The target is a DUF2524 family protein from Evansella.

Target sequence: MTNSNYLHGAVEQIQQVITNAEEQLLESKKVEHNNAEEYTSAQVELEEANMQLDRMIHSANPDQRDQLIRLQQQLHQLQNKMILGL

Starting nanobody, numbered sequentially along the chain: QVQLQESGGGLVQPGGSLTLSCAASGYQNGKTIIGWFRQAPGKENEGVAAIPDDDPIETYADSVKGRFTISRDNAKDTVYLRMNSLKPEDTAIYYCASLELSSDTPMIDDYWGQGTQVTVSS

Backbone model:
Amino acid sequence: MTNSNYLHGAVEQIQQVITNAEEQLLESKKVEHNNAEEYTSAQVELEEANMQLDRMIHSANPDQRDQLIRLQQQLHQLQNKMILGL
Amino acid sequence: QVQLQESGGGLVQPGGSLTLSCAASGYQNGKTIIGWFRQAPGKENEGVAAIPDDDPIETYADSVKGRFTISRDNAKDTVYLRMNSLKPEDTAIYYCASLELSSDTPMIDDYWGQGTQVTVSS
């Protein structure tokens, strides 16, 4: 089913932010450590994406809302992992 | 200013239980994630468990899953770490920390308590 969704571009951007943060988390675990500034920037971008996602959830129809809530749960778990360094 | 105070540490035998408390105050605007960390002598600091302030999605290190539980009592501004089935390798200084995520600035502030000693020994 092809869905012309007003949120499609925003969801893709949020997923890219999540992917980058996951990469920074993996890089932080290497013996030859990565740049701490990049790790912090990823955490900031995640919270900016979270706030955007919050707004999208409030304006979404029921089908889109379910999808957005699941994405937000993934984002929150990643935020927790990054604070813990897991 | 965020202020954090840990309590509840002590000496227990293997298989025993302890509950740590982290009293927290002075949260900034935005999102706060409270985490427990531990550091054993000669080892790196490691994350144990975390809980955000707005959605209680708990996250645990693999080494403590099923044995430790993090929870938050917002009425008391306190985060707890219930530790069951304690092992000698859980021996460490346990720190409560908060990560403050501001919606208005591209900055992250972290705040740490003074730590509480947990010793698991027969």

All structures and binding effects described here are computed predictions, not experimental findings.

The first variant makes the change P52N in the binder's CDR2, where proline only grazes the target's Asn80. From what the model says, this likely enhances binding, and the variant becomes the parent sequence. Asn52 rests against the target's His76 and hydrogen-bonds to Gln79 and Asn80. Its amide offers a donor and an acceptor that proline's ring lacks, which probably outweighs a lost hydrogen bond between binder Asp55 and His76.

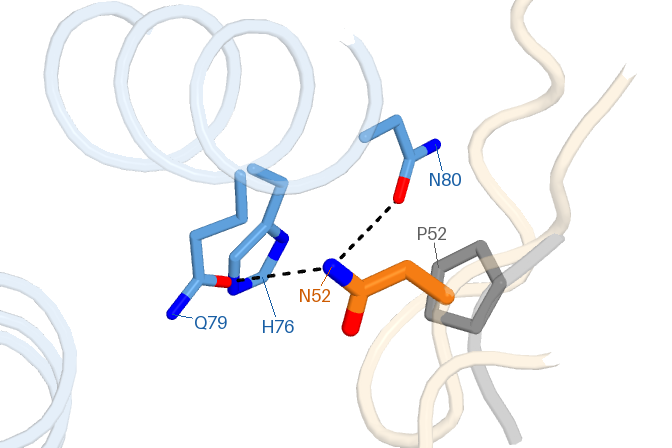
P52N beside the target's His76, Gln79 and Asn80, with the old side chain gray, the new one orange and target residues blue. Each close-up shows one of several predicted models, with close polar atoms joined by dashes; the text goes by what most predictions agree on, which may be fewer bonds.

M107S and I108V come together in CDR3. Met107 brushes the target's Val44, while Ile108 lies against Thr40, Gln43 and Val44. Next to the parent sequence, this variant is predicted to bind better, and both changes are kept. Ser107 remains peripheral, Val108 retains only Thr40, and binder Pro106 now meets Val44. Smaller side chains may let the loop settle differently, though neither change can be credited alone.

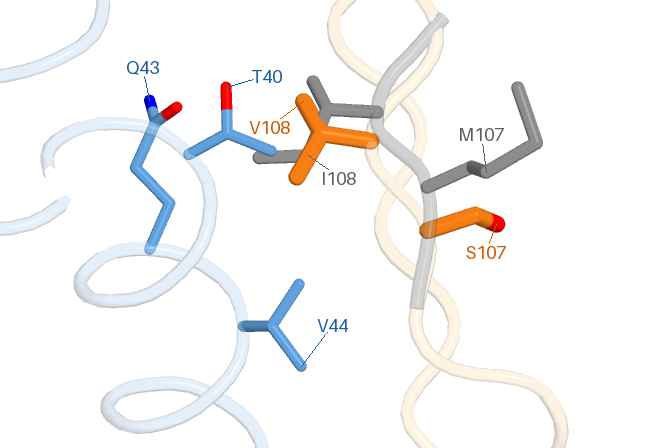
I108V and M107S near the target's Thr40, Gln43 and Val44.

D54E lengthens a CDR2 side chain that hydrogen-bonds to the target's Asn50 and sits near the like charge of Glu47. Taken on its own, it appears binding-neutral in the model and is not adopted. Glu54 keeps the Asn50 bond and adds one to His76, but also approaches the target's own Asp54. Added repulsion may cancel the gain.

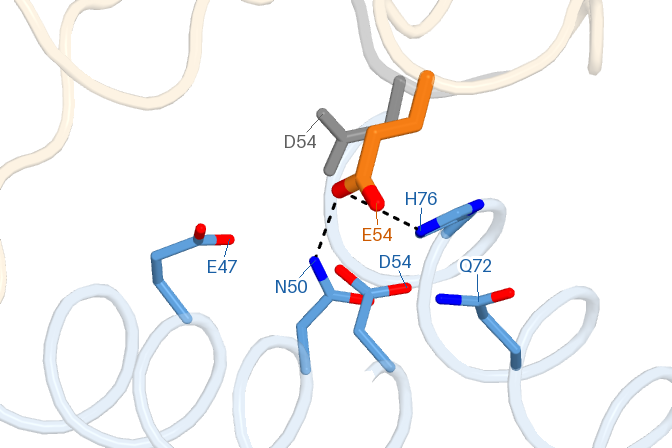
D54E among the target's Glu47, Asn50, Asp54, Gln72 and His76.

S103F replaces a CDR3 serine that touches the target's Glu48. By the model's reckoning, the variant is about as good a binder as the parent sequence, which stays. The ring spreads over the target's Val44, Glu47, Glu48 and Met51, but binder Leu101 loses Glu47 and Pro106 loses Val44. Phenylalanine seems largely to take over surface its neighbors already covered.

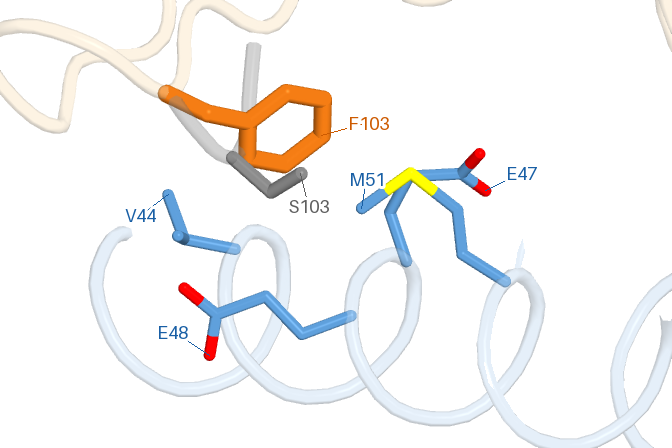
S103F with the target's Val44, Glu47, Glu48 and Met51.

E58T changes a CDR2 residue at the fringe of the target's Gln77 and Asn80, and P106R a CDR3 residue resting on Val44. Predicted binding is better than that of the parent sequence, so both are carried forward. Thr58 stays marginal, while Arg106 keeps Val44 and forms a salt bridge with Glu48. Binder Asp54 also moves away from Glu47, giving up its Asn50 bond. A less negative binder plausibly suits this acidic surface, and either change could contribute.

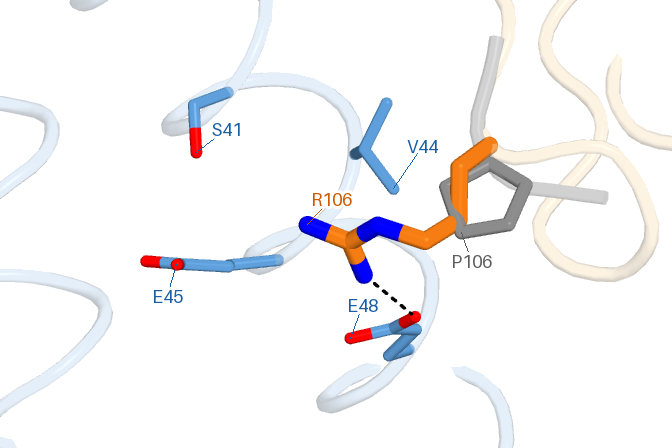
P106R near the target's Ser41, Val44, Glu45 and Glu48.

The next variant combines I33P, I57D and S103T. In CDR1, Ile33 contacts the target's Gln79 and Ile83. In CDR2, Ile57 covers Gln73, His76 and Gln77, with a backbone hydrogen bond to Asn80, while Ser103 touches Glu48. The model says the combination likely diminishes binding greatly, and it is dropped. Pro33 makes only faint contact, Asp57 hydrogen-bonds to His76 but leaves both glutamines, and Thr103 finds no steady partner. Losing the two isoleucines' nonpolar bulk is a plausible cause, although the changes are not separated.

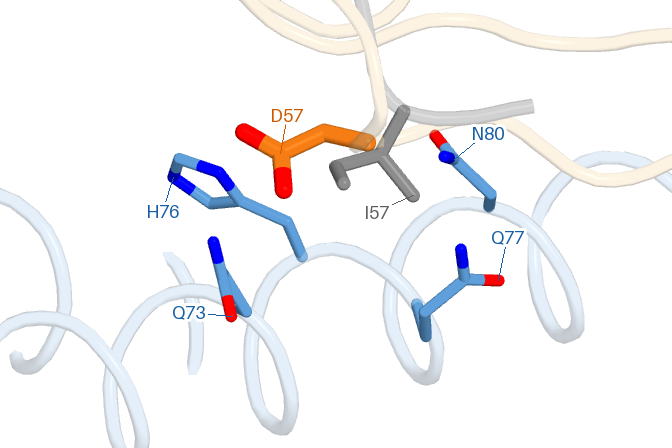
I57D beside the target's Gln73, His76, Gln77 and Asn80.

L99D puts a charge in CDR3 where leucine meets the target's Ile83. Next to the parent sequence, the variant is expected to bind about equally well, and it is set aside. Asp99 still touches Ile83. Binder Lys31 loses its links to Glu47 and Gln79, while Ser103 gains a hydrogen bond to Glu48. These shifts may balance, and leucine's hydrophobicity seems dispensable here.

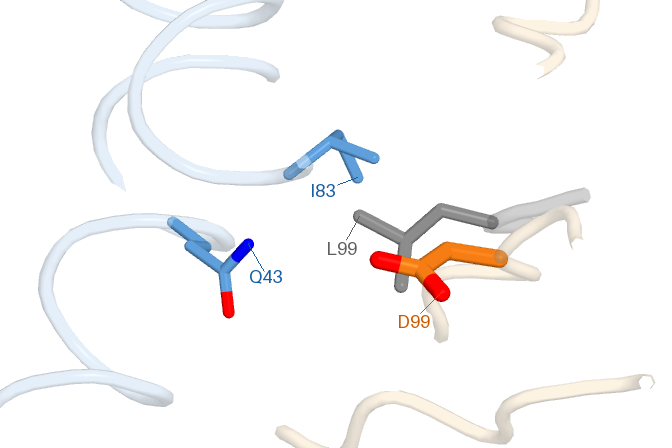
L99D with the target's Gln43 and Ile83.

D55N removes the charge from a CDR2 residue that skims the target's Gln73 and His76. On its own, the change appears neutral for computed binding, and aspartate stays. Asn55 only brushes His76, so the position probably lies too far out for its charge to matter much.

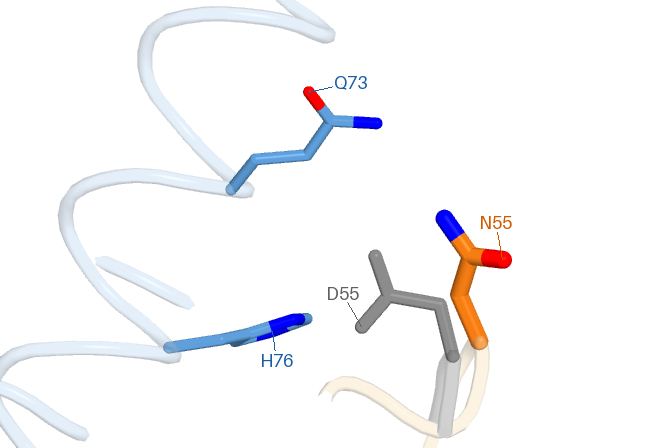
D55N near the target's Gln73 and His76.

D55S and S103Y revisit the lightly engaged Asp55 and the serine against the target's Glu48. By the model's reckoning, this variant roughly matches the parent sequence, and neither change is kept. Ser55 hydrogen-bonds to His76, while Tyr103 lies against Glu47 and Met51 and hydrogen-bonds to Glu47. Binder Asp54 regains Asn50 but again nears Glu47, and Leu101 trades Gln43 for Val44. As with phenylalanine, new contacts at 103 bring no evident net gain.

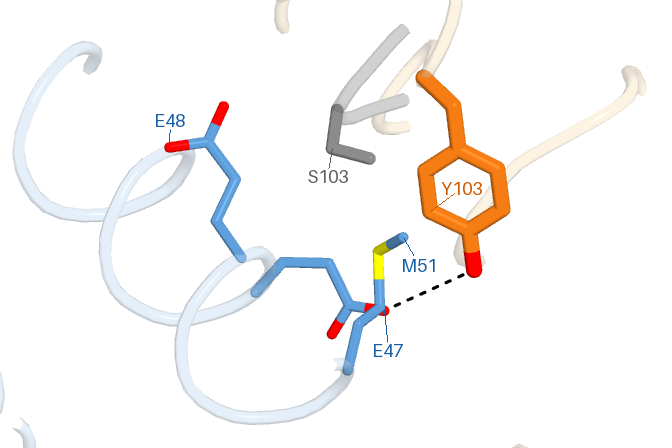
S103Y with the target's Glu47, Glu48 and Met51.

T59V, L101W and R106Y are made together. In CDR2, Thr59 hydrogen-bonds to the target's Gln77 and Asn80 and touches Leu84. In CDR3, Leu101 contacts Gln43 and Glu47, and Arg106 pairs with Glu48 while resting on Val44. Predicted binding is far worse than that of the parent sequence, which is retained. Val59 touches Gln77, Asn80, Lys81 and Leu86 but has no hydroxyl for hydrogen bonding. Trp101 keeps only Gln43, and Tyr106 only Val44. The lost polar pairings may explain the drop, though their shares are unknown.

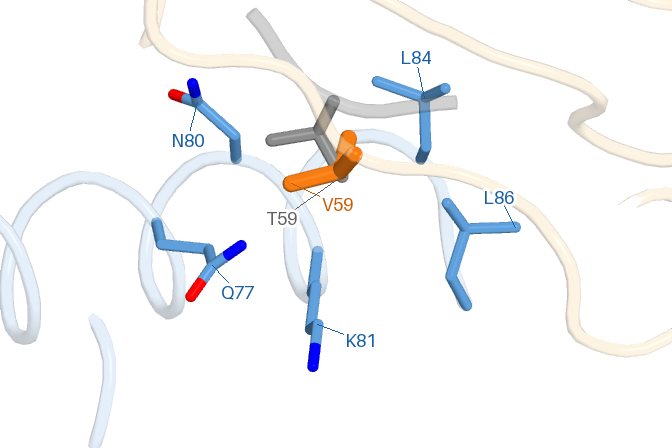
T59V among the target's Gln77, Asn80, Lys81, Leu84 and Leu86.

A50I, which enlarges a CDR2 alanine lying against the target's Asn80 and Leu84, is paired with the peripheral D55N. The model says this likely weakens binding sharply, and the pair is discarded. Ile50 reaches Ile83, but the binder's framework residue Phe37 loses that contact, and Thr59 no longer rests against Gln77. Asn55 stays marginal. Since D55N alone is neutral, isoleucine is the likely cause, probably by crowding a closely fitted spot.

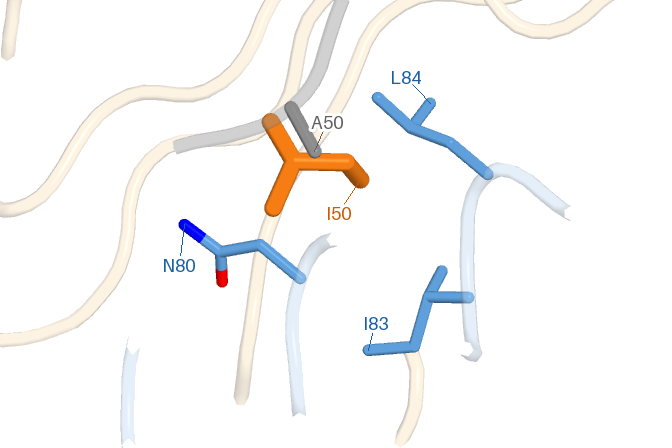
A50I against the target's Asn80, Ile83 and Leu84.

G30R and I33V both alter CDR1, where Gly30 has no steady partner and Ile33 touches the target's Gln79 and Ile83. Next to the parent sequence, the variant is predicted to bind worse and is not adopted. Arg30 lies along Met51 and forms a salt bridge with Glu47, and Val33 adds Asn80 to isoleucine's contacts. However, binder Lys31 loses its Glu47 salt bridge and Gln79 hydrogen bond, and binder Asp54 nears Glu47. Arginine may simply be taking over lysine's pairing at some cost.

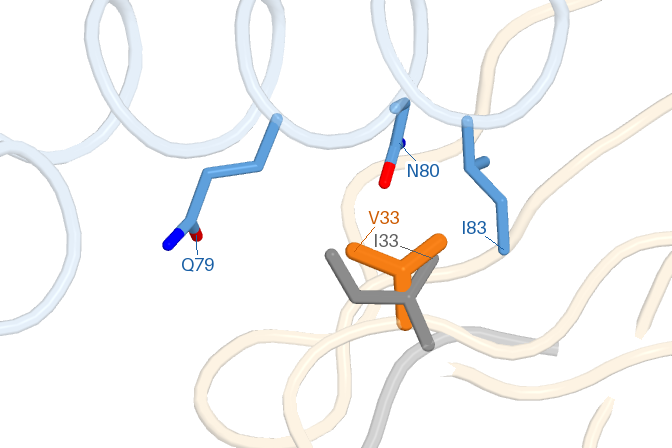
I33V beside the target's Gln79, Asn80 and Ile83.

Another variant joins A50I, T59Q and L99Y. Ala50 touches the target's Asn80 and Leu84, Thr59 hydrogen-bonds to Gln77 and Asn80, and Leu99 meets Ile83. Taken together, the changes appear to disfavor binding strongly in the model, and none is kept. Tyr99 retains Ile83, while Ile50 again gains it as Phe37 loses it. Gln59 shifts toward Lys81, Leu84 and Leu86 without threonine's hydrogen bonds. Both crowding at 50 and lost bonding at 59 could contribute.

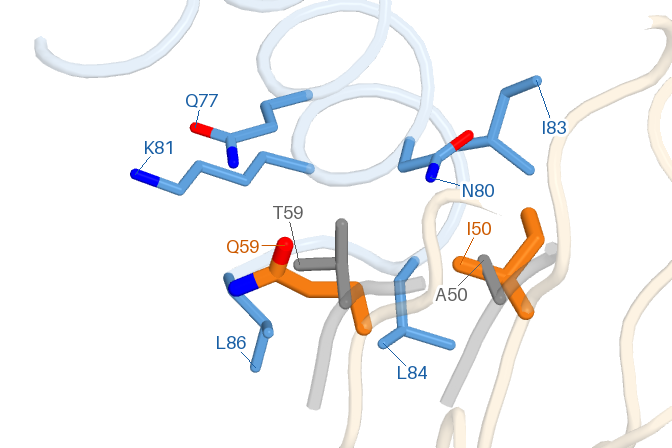
T59Q and A50I with the target's Gln77, Asn80, Lys81, Ile83, Leu84 and Leu86.

G30R and I33V return, now with L101Y. In the parent sequence, Gly30 is unengaged, Ile33 contacts the target's Gln79 and Ile83, and Leu101 touches Gln43 and Glu47. By the model's reckoning, this variant is a stronger binder, and all three changes are carried forward. Tyr101 covers Glu47, Glu48 and Met51 and hydrogen-bonds to Glu48. Arg30 now bridges to both Glu47 and the target's Asp54, though Lys31 again loses its partners. Because the CDR1 pair alone does worse, tyrosine makes the difference in this setting, probably by combining a broad ring with a hydroxyl that suits a carboxylate.

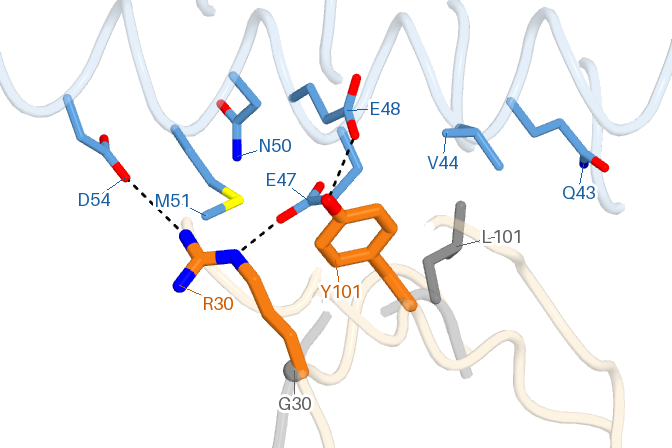
L101Y and G30R with target residues including Glu47, Glu48, Met51 and Asp54.

I57L is combined with Y101L. Ile57 rests against the target's Gln73 and His76, and Tyr101 spans Glu47, Glu48 and Met51. Predicted binding is much worse than that of the parent sequence, so both are dropped. Leu57 keeps the backbone bond to Asn80 but exchanges Gln73 for Gln77. Leu101 touches Val44 and Glu47, abandoning Met51 and the Glu48 hydrogen bond. This fits the inferred value of tyrosine, although the altered branching at 57 may add to the loss.

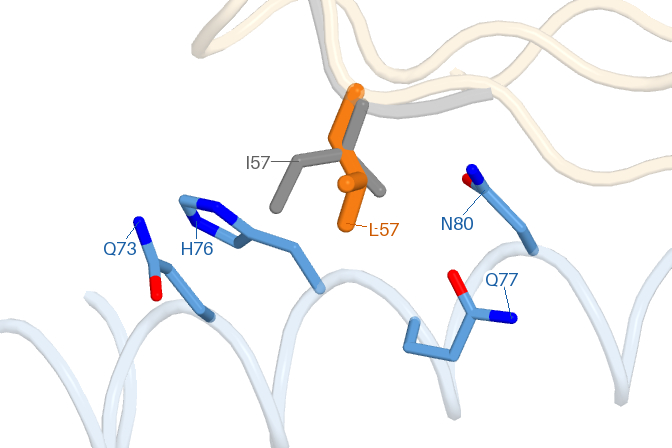
I57L near the target's Gln73, His76, Gln77 and Asn80.

R30H and Y101K replace the arginine paired with the target's Glu47 and Asp54 and the tyrosine bonded to Glu48. From what the model says, they likely diminish binding greatly, and the parent sequence stands. His30, shorter and mostly uncharged, only grazes Glu47. Lys101 lies against Glu47 and Glu48 without forming a salt bridge, and neither new residue holds Met51. A positive charge near this patch seems insufficient without suitable reach and shape.

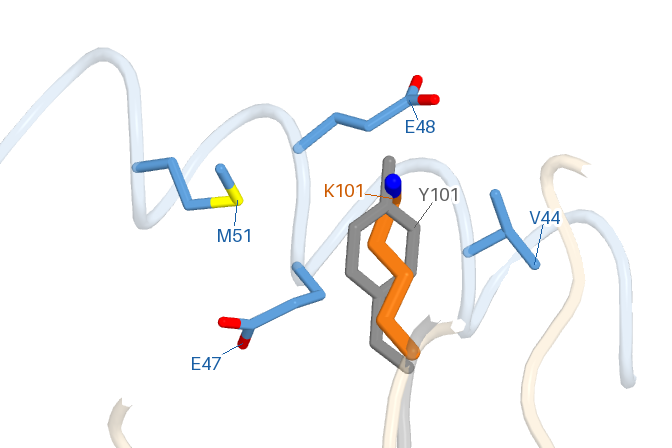
Y101K with the target's Val44, Glu47, Glu48 and Met51.

T58N changes a CDR2 threonine in slight contact with the target's Asn80. Next to the parent sequence, the variant is expected to bind about equally well, and threonine stays. Asn58 is just as marginal, suggesting that either small polar side chain serves.

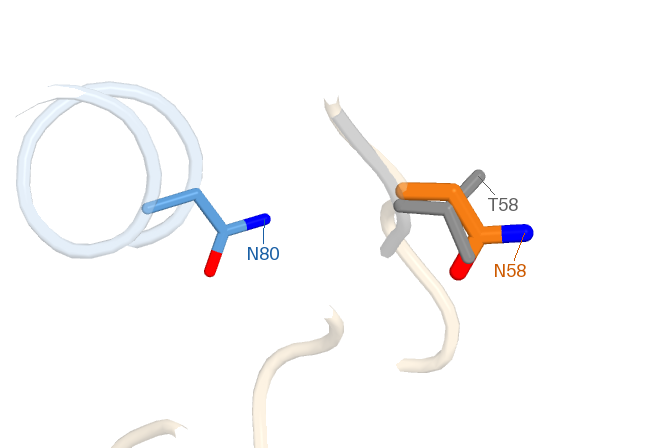
T58N beside the target's Asn80.

G35S adds a side chain to a CDR1 glycine that just reaches the target's Ile83. Taken on its own, it appears to disfavor binding in the model and is not kept. Ser35 brushes Ile83 and Leu84. Binder Lys31 recovers Glu47 and Gln79, but Arg30 loses its Glu47 salt bridge and Met51 contact, and Thr32 leaves Glu47. Even a small addition here may shift how CDR1 sits.

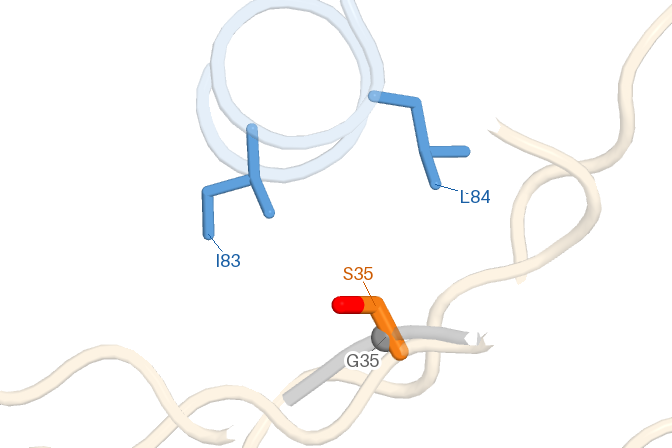
G35S near the target's Ile83 and Leu84.

The best design overall carries G30R, I33V, P52N, E58T, L101Y, P106R, M107S and I108V. It is predicted to bind far better than the starting nanobody, with a confidently modelled interface.

Final sequence: QVQLQESGGGLVQPGGSLTLSCAASGYQNRKTVIGWFRQAPGKENEGVAAINDDDPITTYADSVKGRFTISRDNAKDTVYLRMNSLKPEDTAIYYCASLEYSSDTRSVDDYWGQGTQVTVSS

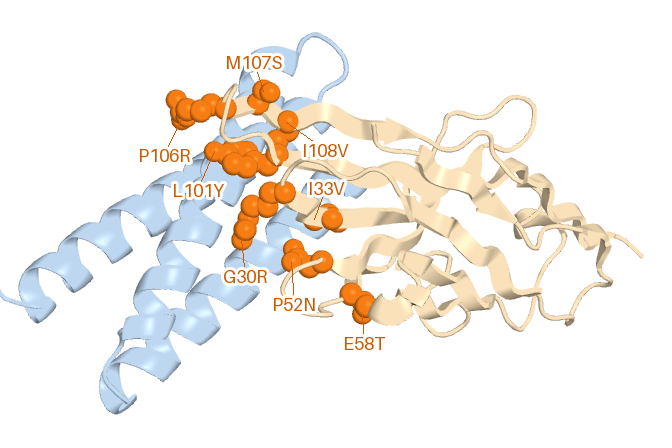
The whole final complex, with the target pale blue, the binder pale orange and side chains that differ from the start as orange spheres.

The predictions favor a binder that serves two helical stretches of this target. On the acidic stretch around Glu47, Glu48, Met51 and Asp54, they favor tyrosine at binder position 101, supplying a ring and a hydrogen bond, together with long, positive arginines at 30 and 106. The benefit of Arg30 is never isolated, and it succeeds only alongside Tyr101. Binder Val108 covers the neighboring Thr40, Gln43 and Val44.

On the stretch from Gln73 to Leu84, the predictions favor compact polar side chains for the target's amides, with binder Asn52 bonding to Gln79 and Thr59 to Asn80. Nonpolar contact comes from the binder's Val33, Phe37 and Ala50 around Ile83 and Leu84, and from Ile57 against Gln73 and His76.

The model argues against enlarging binder Gly35 or Ala50. Replacing Thr59, Ile57 or Tyr101, or putting proline at 33, also looks risky, though that evidence comes from combined changes. Positions 54, 55, 58, 99 and 103 tolerate some substitution without predicted gain. Extra contacts tend not to help when they cost a neighboring residue its own.